# Shaping a minibinder against a response regulator receiver protein

The target is a response regulator receiver protein from Arthrobacter crystallopoietes, possibly just one domain of it. The site is a largely helical surface, bordered by loops, that mixes hydrophobic and polar side chains.

Target sequence: MLWRQGLVMSGRDALELARDAFREQAWGQAYARFGVADSDSRLAPADLELYARASFLTGRDDACVSLLDRAYHQLLDSGEHEQAAECAFWLGFNLINRGEMAQAGGWLARAEKLVPATPDDSPIRGLLLVPAACRHSCRATVPAPSSSSPWPAGLAAPRGSRS

The starting binder, 86 residues long: MREVIRKIVEFASIFYPKSKETFLFIFHLLFLYGVEYDPDISRIFSNEDLRSEFARRLQDYLETHPDYSVDEAVDFLEDVIDEILR

Here is the predicted structure of the unmutated complex.
């Protein structure tokens, strides 16, 4: 008997269990069950995003980055430019948190290139200012301790006409 | 610390007002703040067990308190951070 036939349980069953585990905040179980579902069939971008989130929340940063990369490319191929830009942003943000600045810059640039294809009121237009402003400020000389806010004021503006 | 947490909650609420995504945005903003300015907070996110526990506590709070105020969320975050870093 071929060992590949021992996988009688469908990827759909594993996927339903993964989504249930995620809703129940059992992210370790969600990560494991999304892994089973992923080995059985190609995950849609929405499920890749949950899988990436479960990976991140359990400290599996490399898996998170890889899964967001896959979601980004699927979303880009289907013309979902705002969602693709969001994946690139979160991927870049994850890399900043890990100190991987060169790679993070590349992903943030990918997100920025998609901005013209997003609605003018898209949250991504405001979100892209946060890592750039903080990274620029931190890489410059540490300013005098008189600073009252760690965040640029412009990033607090209402959603919409931000550019 | 309390003032930073307040700014993070207020800032996240502008972009993701009281949605399931608000939890993730607060989580990432606090992580970024820890990496840049606060090594104790950074330790929460560099330890897999602490990261997962903080995430569970935060998401559970937001899901069971859908009408939380900024002050309530700030109080909660301070308590969880202090407890985890104990």
């Amino acid at each position: 008997m071929l060992w590949r036939q021992g996988l009688v349980m469908s990827g759909r069953d594993a996927l339903e269990l993964a989504r249930d585990a995620f809703r129940e905040q059992a992210w370790g179980q969600a990560y494991a069950r999304f892994g089973v579902a992923d080995s059985d069939s190609r995950l849609a971008p929405a499920d890749l995003e949950l899988y990436a989130r479960a990976s991140f929340l359990t400290g599996r940063d490399d898996a998170c980055v890889s899964l967001l990369d896959r979601a980004y490319h699927q979303l880009l191929d289907s013309g979902e430019h705002e969602q693709a830009a969001e994946c690139a942003f979160w991927l870049g943000f994850n890399l900043i948190n890990r100190g991987e600045m060169a790679q993070a810059g590349g992903w943030l640039a990918r997100a920025e290139k998609l901005v013209p294809a997003t609605p003018d009121d898209s949250p991504i237009r405001g979100l892209l200012l946060v890592p750039a402003a903080c990274r620029h400020s931190c890489r410059a000389t540490v300013p005098a301790p008189s600073s009252s806010s760690p965040w640029p004021a412009g990033l607090a503006a209402p959603r919409g006409s931000r550019s | 610390m309390r003032e930073v947490i307040r700014k993070i909650v207020e800032f996240a609420s502008i972009f993701y007002p009281k949605s399931k995504e608000t939890f993730l945005f607060i989580f990432h903003l606090l992580f970024l703040y820890g990496v840049e300015y606060d090594p104790d907070i950074s330790r929460i996110f560099s330890n897999e067990d602490l990261r997962s526990e903080f995430a569970r506590r935060l998401q559970d709070y937001l899901e069971t308190h859908p009408d939380y105020s900024v002050d309530e969320a700030v109080d909660f975050l301070e308590d969880v951070i202090d407890e985890i870093l104990r």

None of these binders has been made or tested, so every structure and outcome is a prediction. All substitutions are in the binder, and each mutant is built from and compared with the current lead, the best design so far.

## 1. Positions 31 and 60

What happens when phenylalanine 31 goes to glutamine and aspartate 60 to serine? Phe31 rests against the target's Phe56 and Asn97, while Asp60 grazes its Gln25.

Predicted binding is essentially unchanged, and the starting design remains the current lead. Gln31 only brushes the same two partners and Ser60 makes no lasting contact, so neither original side chain seems essential.

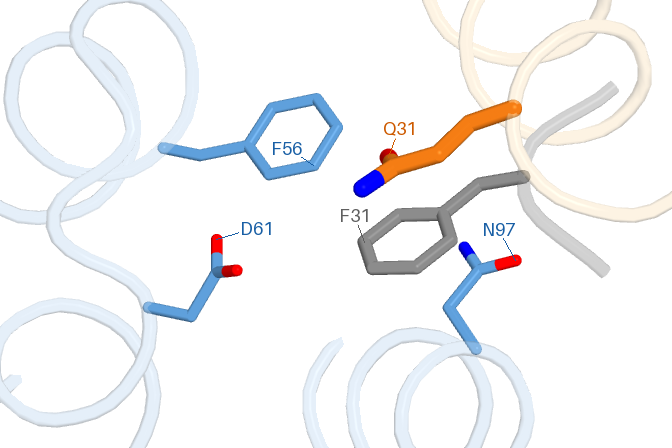
Phenylalanine 31 to glutamine near the target's Phe56 and Asn97, with the old side chain gray, the new one orange and target residues blue. In every panel, a dashed line is a polar contact in that particular model; a bond that most other predictions lack is treated as absent in the text.

## 2. Position 29

Leucine 29, on the binder's second helix, lies against the target's Trp151. What does changing it to arginine do?

The mutant is a far poorer predicted binder and is dropped. It cannot be placed reliably on the target, probably because a long, charged side chain suits this hydrophobic spot badly.

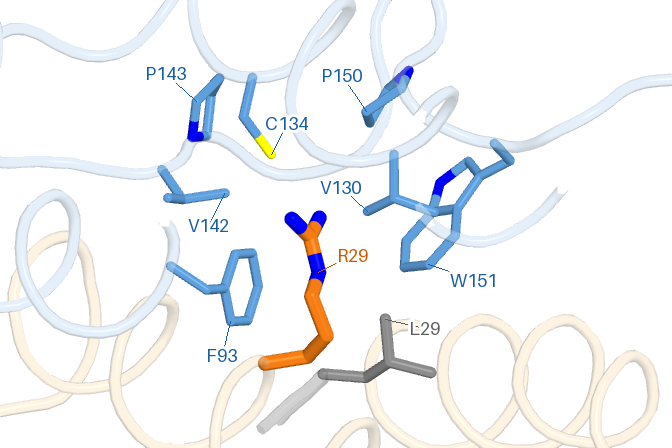
Leucine 29 to arginine, with the target's Phe93, Val130, Cys134 and Trp151.

## 3. Positions 24 and 32

How does the binder fare with leucine 24 to tryptophan and leucine 32 to methionine? Leu24 touches the target's Arg53 and Phe56, and Leu32 its Cys134 and Trp151.

The modelled interface improves, and this mutant becomes the current lead. Trp24 keeps both partners and adds the target's Leu57 and Trp90, while Met32 keeps Cys134 and trades Trp151 for Phe93. A broad ring and a flexible chain may fill this hydrophobic surface better, though their contributions cannot be separated.

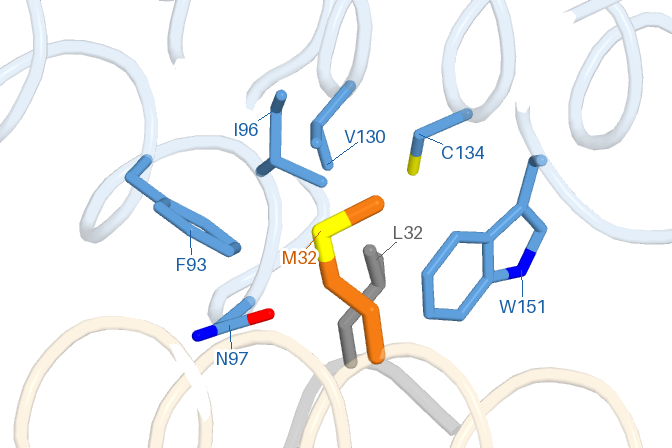
Leucine 32 to methionine, with the target's Phe93, Cys134 and Trp151.

## 4. Positions 37 and 55

Tyr37 skims the target's Ser137, and Ala55, on the fourth helix, sits against its Trp27. What follows from tyrosine 37 to leucine and alanine 55 to asparagine?

The predicted effect is strongly negative, so the current lead stays. No trustworthy binding arrangement emerges. Asparagine may be too large or polar beside the tryptophan, but losing the tyrosine could matter as much.

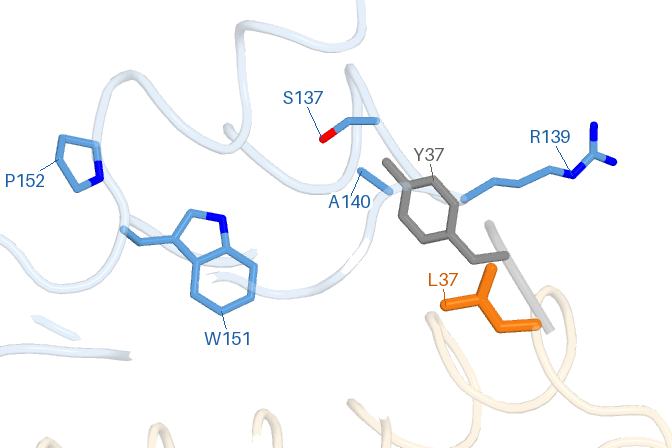
Tyrosine 37 to leucine, with the target's Ser137 and Arg139.

## 5. Positions 16 and 55

What about tyrosine 16 to histidine with alanine 55 to methionine? Tyr16, in a loop, lies against the target's Pro123 and Leu127 and hydrogen-bonds to the backbone there; Ala55 touches its Trp27.

This mutant is far inferior by the score and is discarded, with its position on the target uncertain. Histidine may lack tyrosine's reach, or methionine may crowd a space that fits alanine.

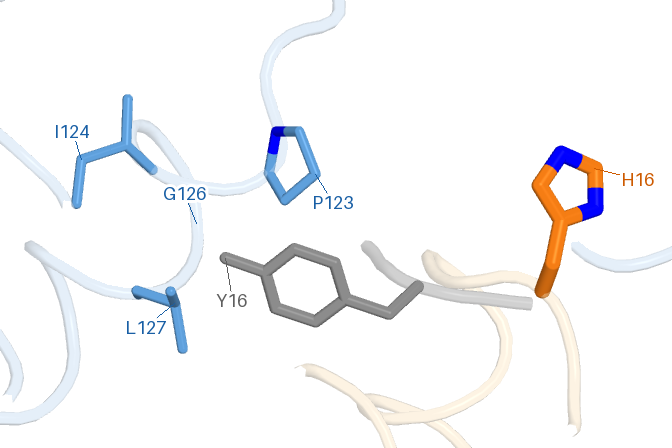
Tyrosine 16 to histidine, laid onto the earlier design's pose, with the target's Pro123 and Leu127.

## 6. Positions 51 and 70

Arg51 forms a salt bridge with the target's Asp61, hydrogen-bonds to the backbone of its Phe56, and leans on Phe56 and Leu57. Val70 has no regular target partner. What comes of arginine 51 to isoleucine and valine 70 to glutamate?

The modelled interface deteriorates sharply, and neither substitution is kept. No dependable complex is predicted. Isoleucine can make neither polar bond, a likely cause, although Glu70 might also disturb the binder's fold.

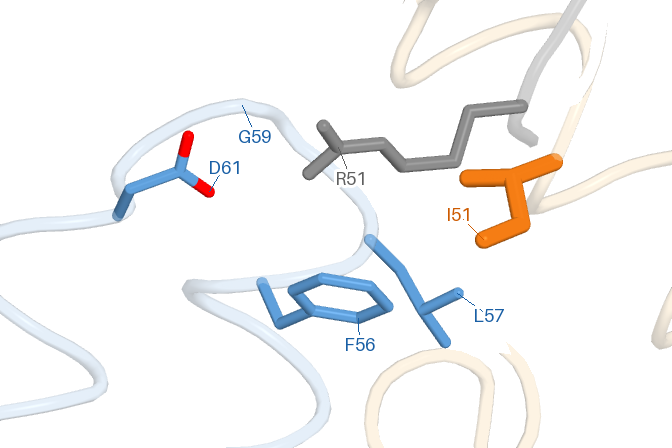
Arginine 51 to isoleucine, laid onto the earlier design's pose, with the target's Phe56, Leu57 and Asp61.

## 7. Positions 10 and 56

How do glutamate 10 to proline and arginine 56 to asparagine play out? Glu10, in the first helix, makes no sustained target contact. The binder's Arg56 lies along the target's Gln25 and Trp27 and hydrogen-bonds to the Gln25 backbone.

The result is a much poorer predicted binder, and the current lead holds. The binder shifts, with Asn56 retaining just a hydrogen bond to Trp27. Pro10 stays off the target but may disrupt its own helix, so either substitution could be responsible.

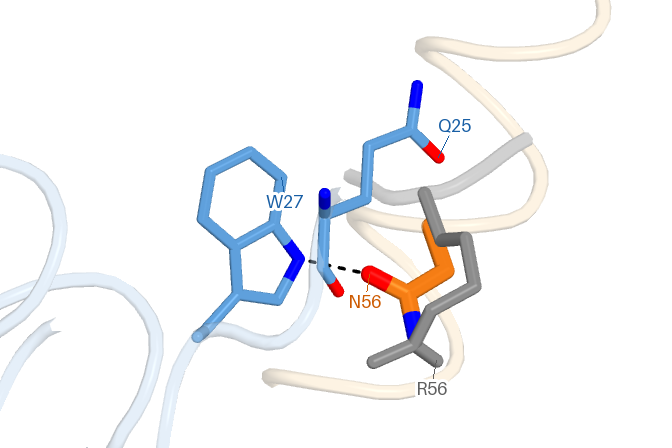
Arginine 56 to asparagine, with the target's Gln25 and Trp27.

## 8. Position 51

What does arginine 51 to tryptophan do on its own? The arginine pairs with the target's Asp61 and contacts its Phe56 and Leu57.

The predicted effect is negative, and arginine stays. The binder moves, and Trp51 hydrogen-bonds to the Leu57 backbone but loses the salt bridge and the packing. Like isoleucine, tryptophan is uncharged, which suggests that this position benefits from a positive charge facing Asp61.

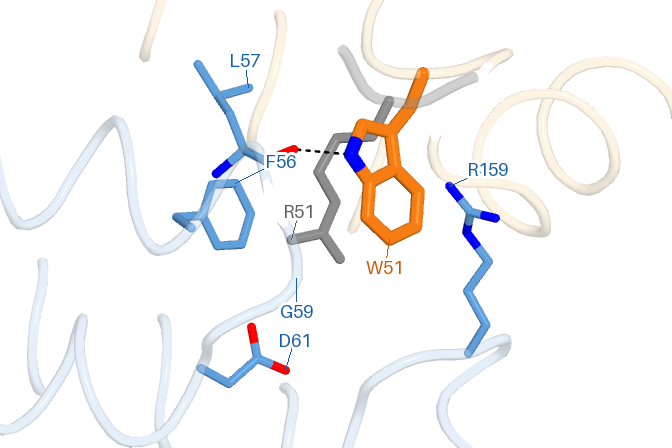
Arginine 51 to tryptophan, with the target's Phe56, Leu57 and Asp61.

## 9. Positions 25 and 55

Phe25 covers the target's Leu127 and Val130, and Ala55 meets its Trp27. Where do phenylalanine 25 to glutamine and alanine 55 to glutamate take the design?

The mutant is far inferior by the score and is set aside. Its placement is unreliable, plausibly because both substitutions bring polar groups to hydrophobic partners. Every larger residue tried at 55 accompanies a steep decline, but always alongside another substitution.

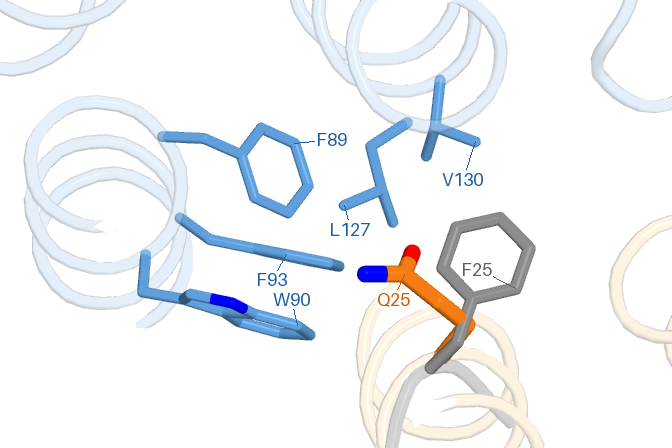
Phenylalanine 25 to glutamine, laid onto the earlier design's pose, with the target's Trp90, Leu127 and Val130.

## 10. Positions 11 and 27

What is the effect of phenylalanine 11 to glycine with phenylalanine 27 to tyrosine? In the current lead, Phe11 has no consistent target contact, while Phe27 touches the target's Phe56 and Leu57.

The modelled interface deteriorates badly, and the pair is dropped. No convincing docked structure results. Glycine may loosen the first helix, or tyrosine's hydroxyl may fit poorly among nonpolar neighbors.

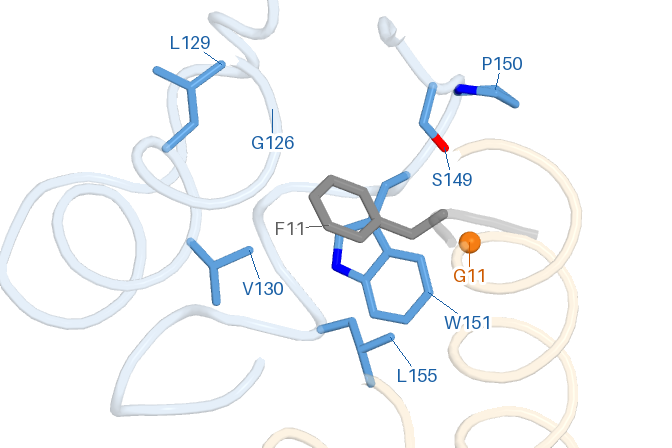
Phenylalanine 11 to glycine, with the target's Val130, Trp151 and Leu155.

## 11. Positions 36 and 59

Glu36 lightly touches the target's Cys138, as Gln59 does its Gln25 and Trp27. How does the design respond to glutamate 36 to arginine and glutamine 59 to arginine?

It is a poorer predicted binder, so the current lead stands. Arg36 grazes the target's Ile96 and Met101, and Arg59 settles against Gln25. The binder shifts, pulling its Trp24 off the target's Phe56 and its Ser52 and Ala55 off Trp27, losses that may outweigh the gains.

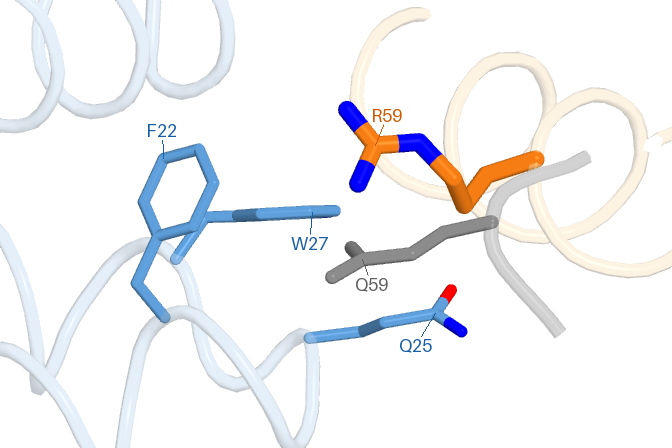
Glutamine 59 to arginine, with the target's Gln25 and Trp27.

## 12. Positions 7 and 11

Neither Lys7 nor Phe11, both on the first helix, keeps regular contact with the target. What happens with lysine 7 to phenylalanine and phenylalanine 11 to leucine?

The predicted effect is positive, and both substitutions enter the current lead. Phe7 meets the target's Trp151 and Pro152, while Leu11 has no persistent partner. As the binder repositions, its Val4 reaches the target's Leu155 and its Tyr33 reaches Trp151. The new aromatic contact is a plausible cause, though Leu11 may contribute.

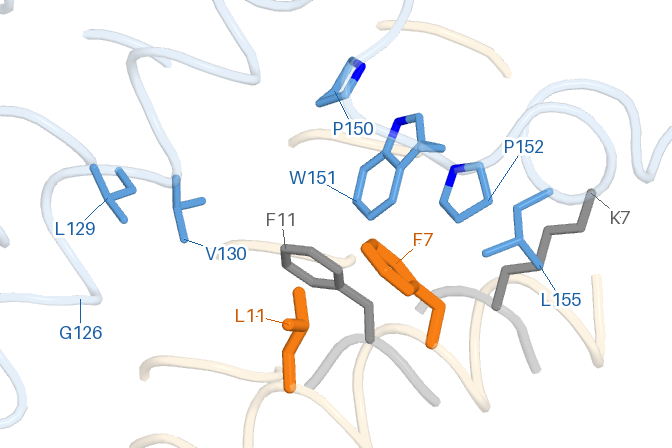
Lysine 7 to phenylalanine and phenylalanine 11 to leucine, with the target's Trp151, Pro152 and Leu155.

## 13. Positions 21 and 33

What do glutamate 21 to serine and tyrosine 33 to phenylalanine bring? Glu21 forms a salt bridge with the target's Arg53, and Tyr33 rests on its Trp151.

The mutant is much inferior by the score and is not retained. Ser21 loses touch with the target, Phe33 moves to the target's Val130 and Cys134, and the shifted binder gives up contacts along its first helix. The missing salt bridge is a reasonable suspect, but so is the missing hydroxyl.

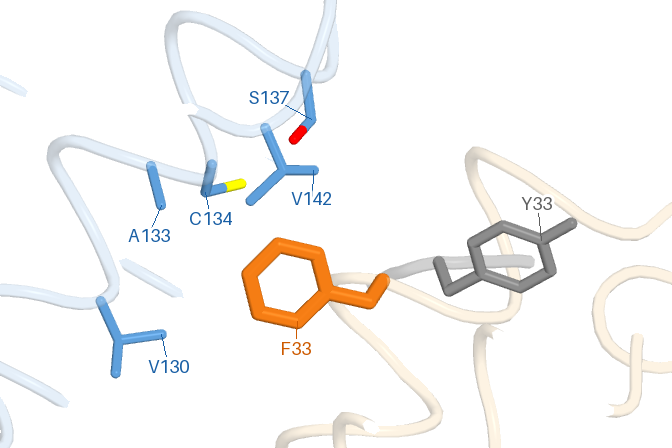
Tyrosine 33 to phenylalanine, with the old binder laid onto the new pose beside the target's Val130 and Cys134.

## 14. Position 23

Phe23, on the second helix, has no stable target contact in the current lead. What does phenylalanine 23 to tyrosine change?

This is a better predicted binder and becomes the current lead. Tyr23 only skims the target's Phe22 and Arg53, too little to explain the gain. The benefit may come from an accompanying shift, in which the first helix gives up contacts with the target's Trp151 and Leu155 for ones with Cys134, Ser137 and Cys138.

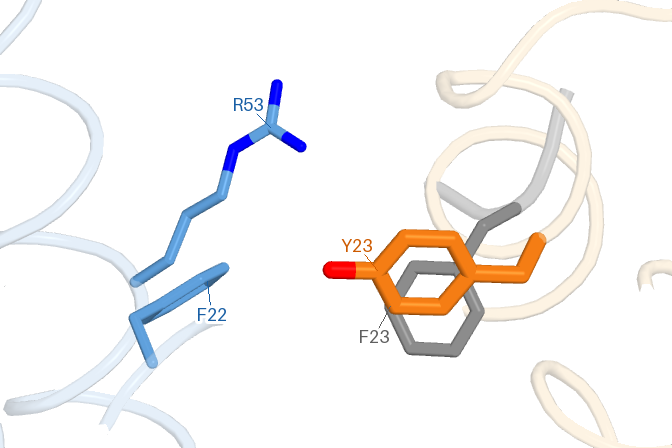
Phenylalanine 23 to tyrosine, with the target's Phe22 and Arg53.

## 15. Positions 16 and 48

How about tyrosine 16 to methionine with glutamate 48 to asparagine? Tyr16 now lies against the target's Trp90 and Leu127, and Glu48 against its Thr58.

The predicted effect is strongly negative, leaving the current lead in place. Asn48 keeps Thr58 and adds a hydrogen bond to its backbone, but Met16 loses hold of the target, and the binder's neighboring Phe15 leaves Leu127. The tyrosine may anchor this loop, though losing the charge at 48 could also be costly.

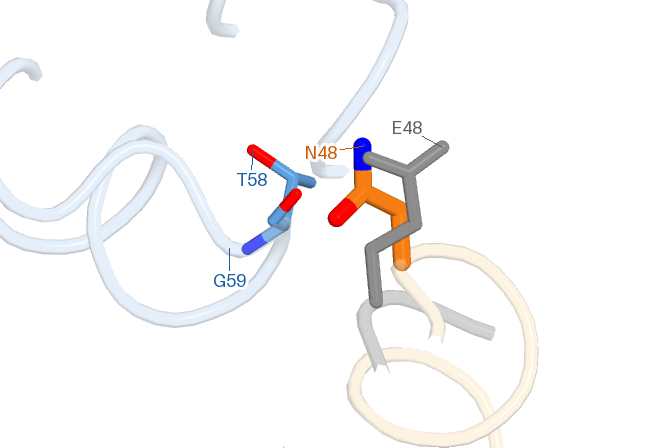
Glutamate 48 to asparagine, with the target's Thr58 and Gly59.

## 16. Position 24

Trp24 spans the target's Arg53, Phe56, Leu57 and Trp90. What does tryptophan 24 to isoleucine do?

The modelled interface is about as good as before, and the current lead keeps its tryptophan. Ile24 holds all those partners except Trp90. A smaller hydrophobic side chain seems sufficient, which cautions against crediting Trp24 alone for the gain in the third mutant.

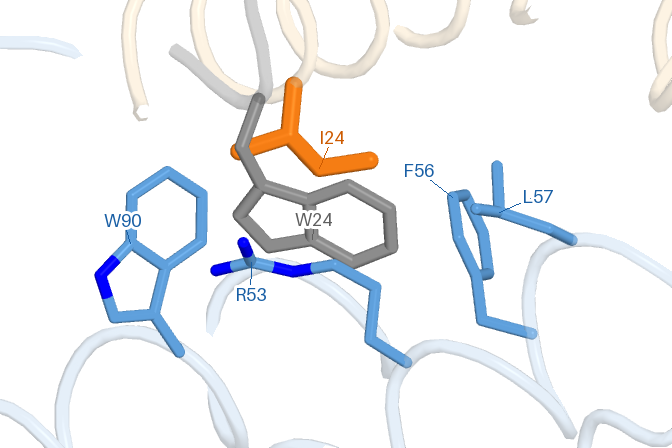
Tryptophan 24 to isoleucine, with the target's Arg53, Phe56, Leu57 and Trp90.

## 17. Positions 31 and 48

What results from phenylalanine 31 to leucine with glutamate 48 to asparagine? Phe31 contacts the target's Phe56 and Asn97, and Glu48 its Thr58.

The mutant is a far poorer predicted binder and is dropped. Both positions keep their partners, and Asn48 again bonds to the Thr58 backbone, so the local contacts do not explain it. Elsewhere, the binder's Val4 and Leu29 lose the target's Cys138 and Val130. Since position 31 tolerated glutamine earlier and both Asn48 mutants decline steeply, suspicion falls on Asn48, although it is never tried alone.

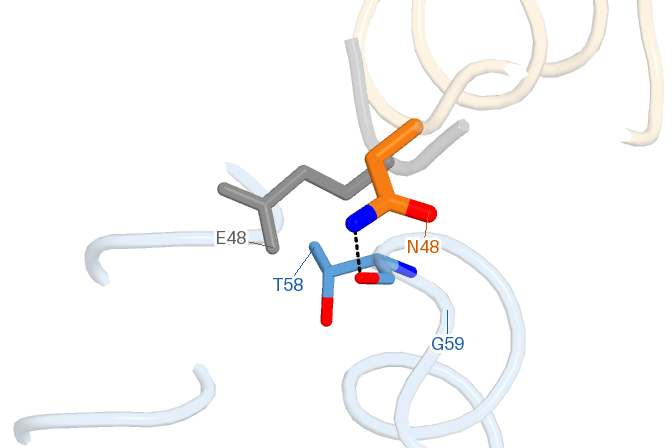
Glutamate 48 to asparagine, with the target's Thr58 and Gly59.

## 18. Position 27

The binder's Phe27 sits against the target's Phe56 and Leu57. How does phenylalanine 27 to methionine turn out?

The mutant is superior by the score and becomes the current lead. Met27 keeps only Leu57, while the binder's Tyr16 and Trp24 lose the target's Trp90 and Leu57, respectively. These losses do not account for the gain; perhaps a flexible side chain lets the helix seat more comfortably.

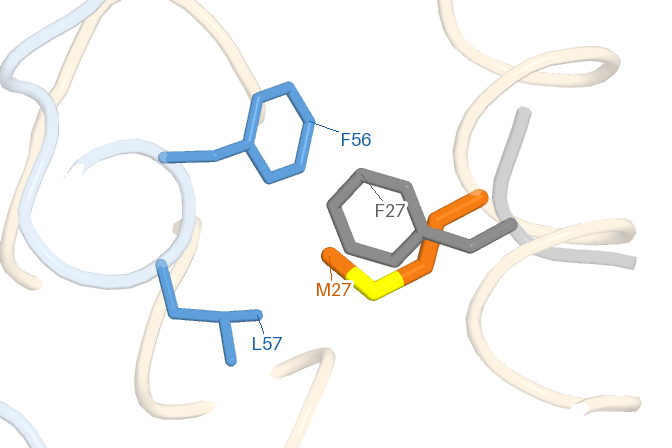
Phenylalanine 27 to methionine, with the target's Phe56 and Leu57.

## What this target wants

The Met27 mutant is the best design overall, a far better predicted binder than the start, with a confidently modelled interface. It carries Phe7, Leu11, Tyr23, Trp24, Met27 and Met32.

Its sequence: MREVIRFIVELASIFYPKSKETYWFIMHLLFMYGVEYDPDISRIFSNEDLRSEFARRLQDYLETHPDYSVDEAVDFLEDVIDEILR

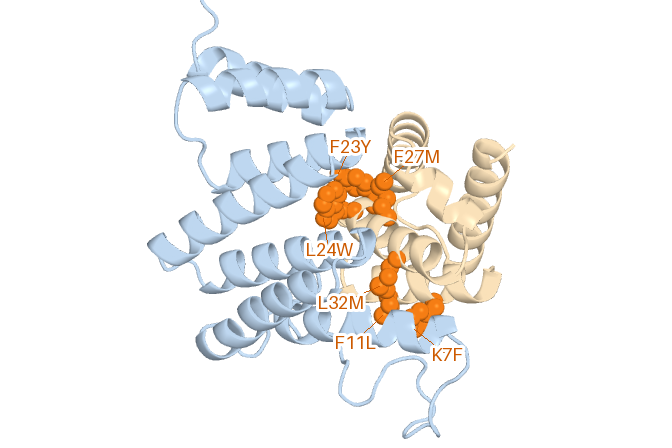
The whole final complex, with the target pale blue, the binder pale orange and side chains that differ from the start as orange spheres.

The predictions favor a largely hydrophobic second helix across the target's Phe56, Leu57, Trp90, Phe93, Val130 and Cys134. On the binder, that means tryptophan or isoleucine at 24, phenylalanine at 25, leucine at 29 and methionine at 32, with His28 hydrogen-bonding to the target's Asn94. Tyrosine at 23 and methionine at 27 each help when introduced alone. Nearby, the binder's Phe7 and Leu11 meet the target's Trp151, and its Phe15 and Tyr16 cover Leu127.

Around this core, the models favor complementary charges: the binder's Arg51 with the target's Asp61, Glu21 with Arg53, and Glu36 with Arg135. The binder's Arg56 and a small Ala55 fit against the target's Trp27.

The clearest things to avoid are arginine at 29 and trading away Arg51. With less certainty, because they appear only in paired substitutions, the predictions also disfavor larger residues at 55, a polar residue at 25, asparagine at 48, replacing Tyr16, and proline or glycine in the first helix.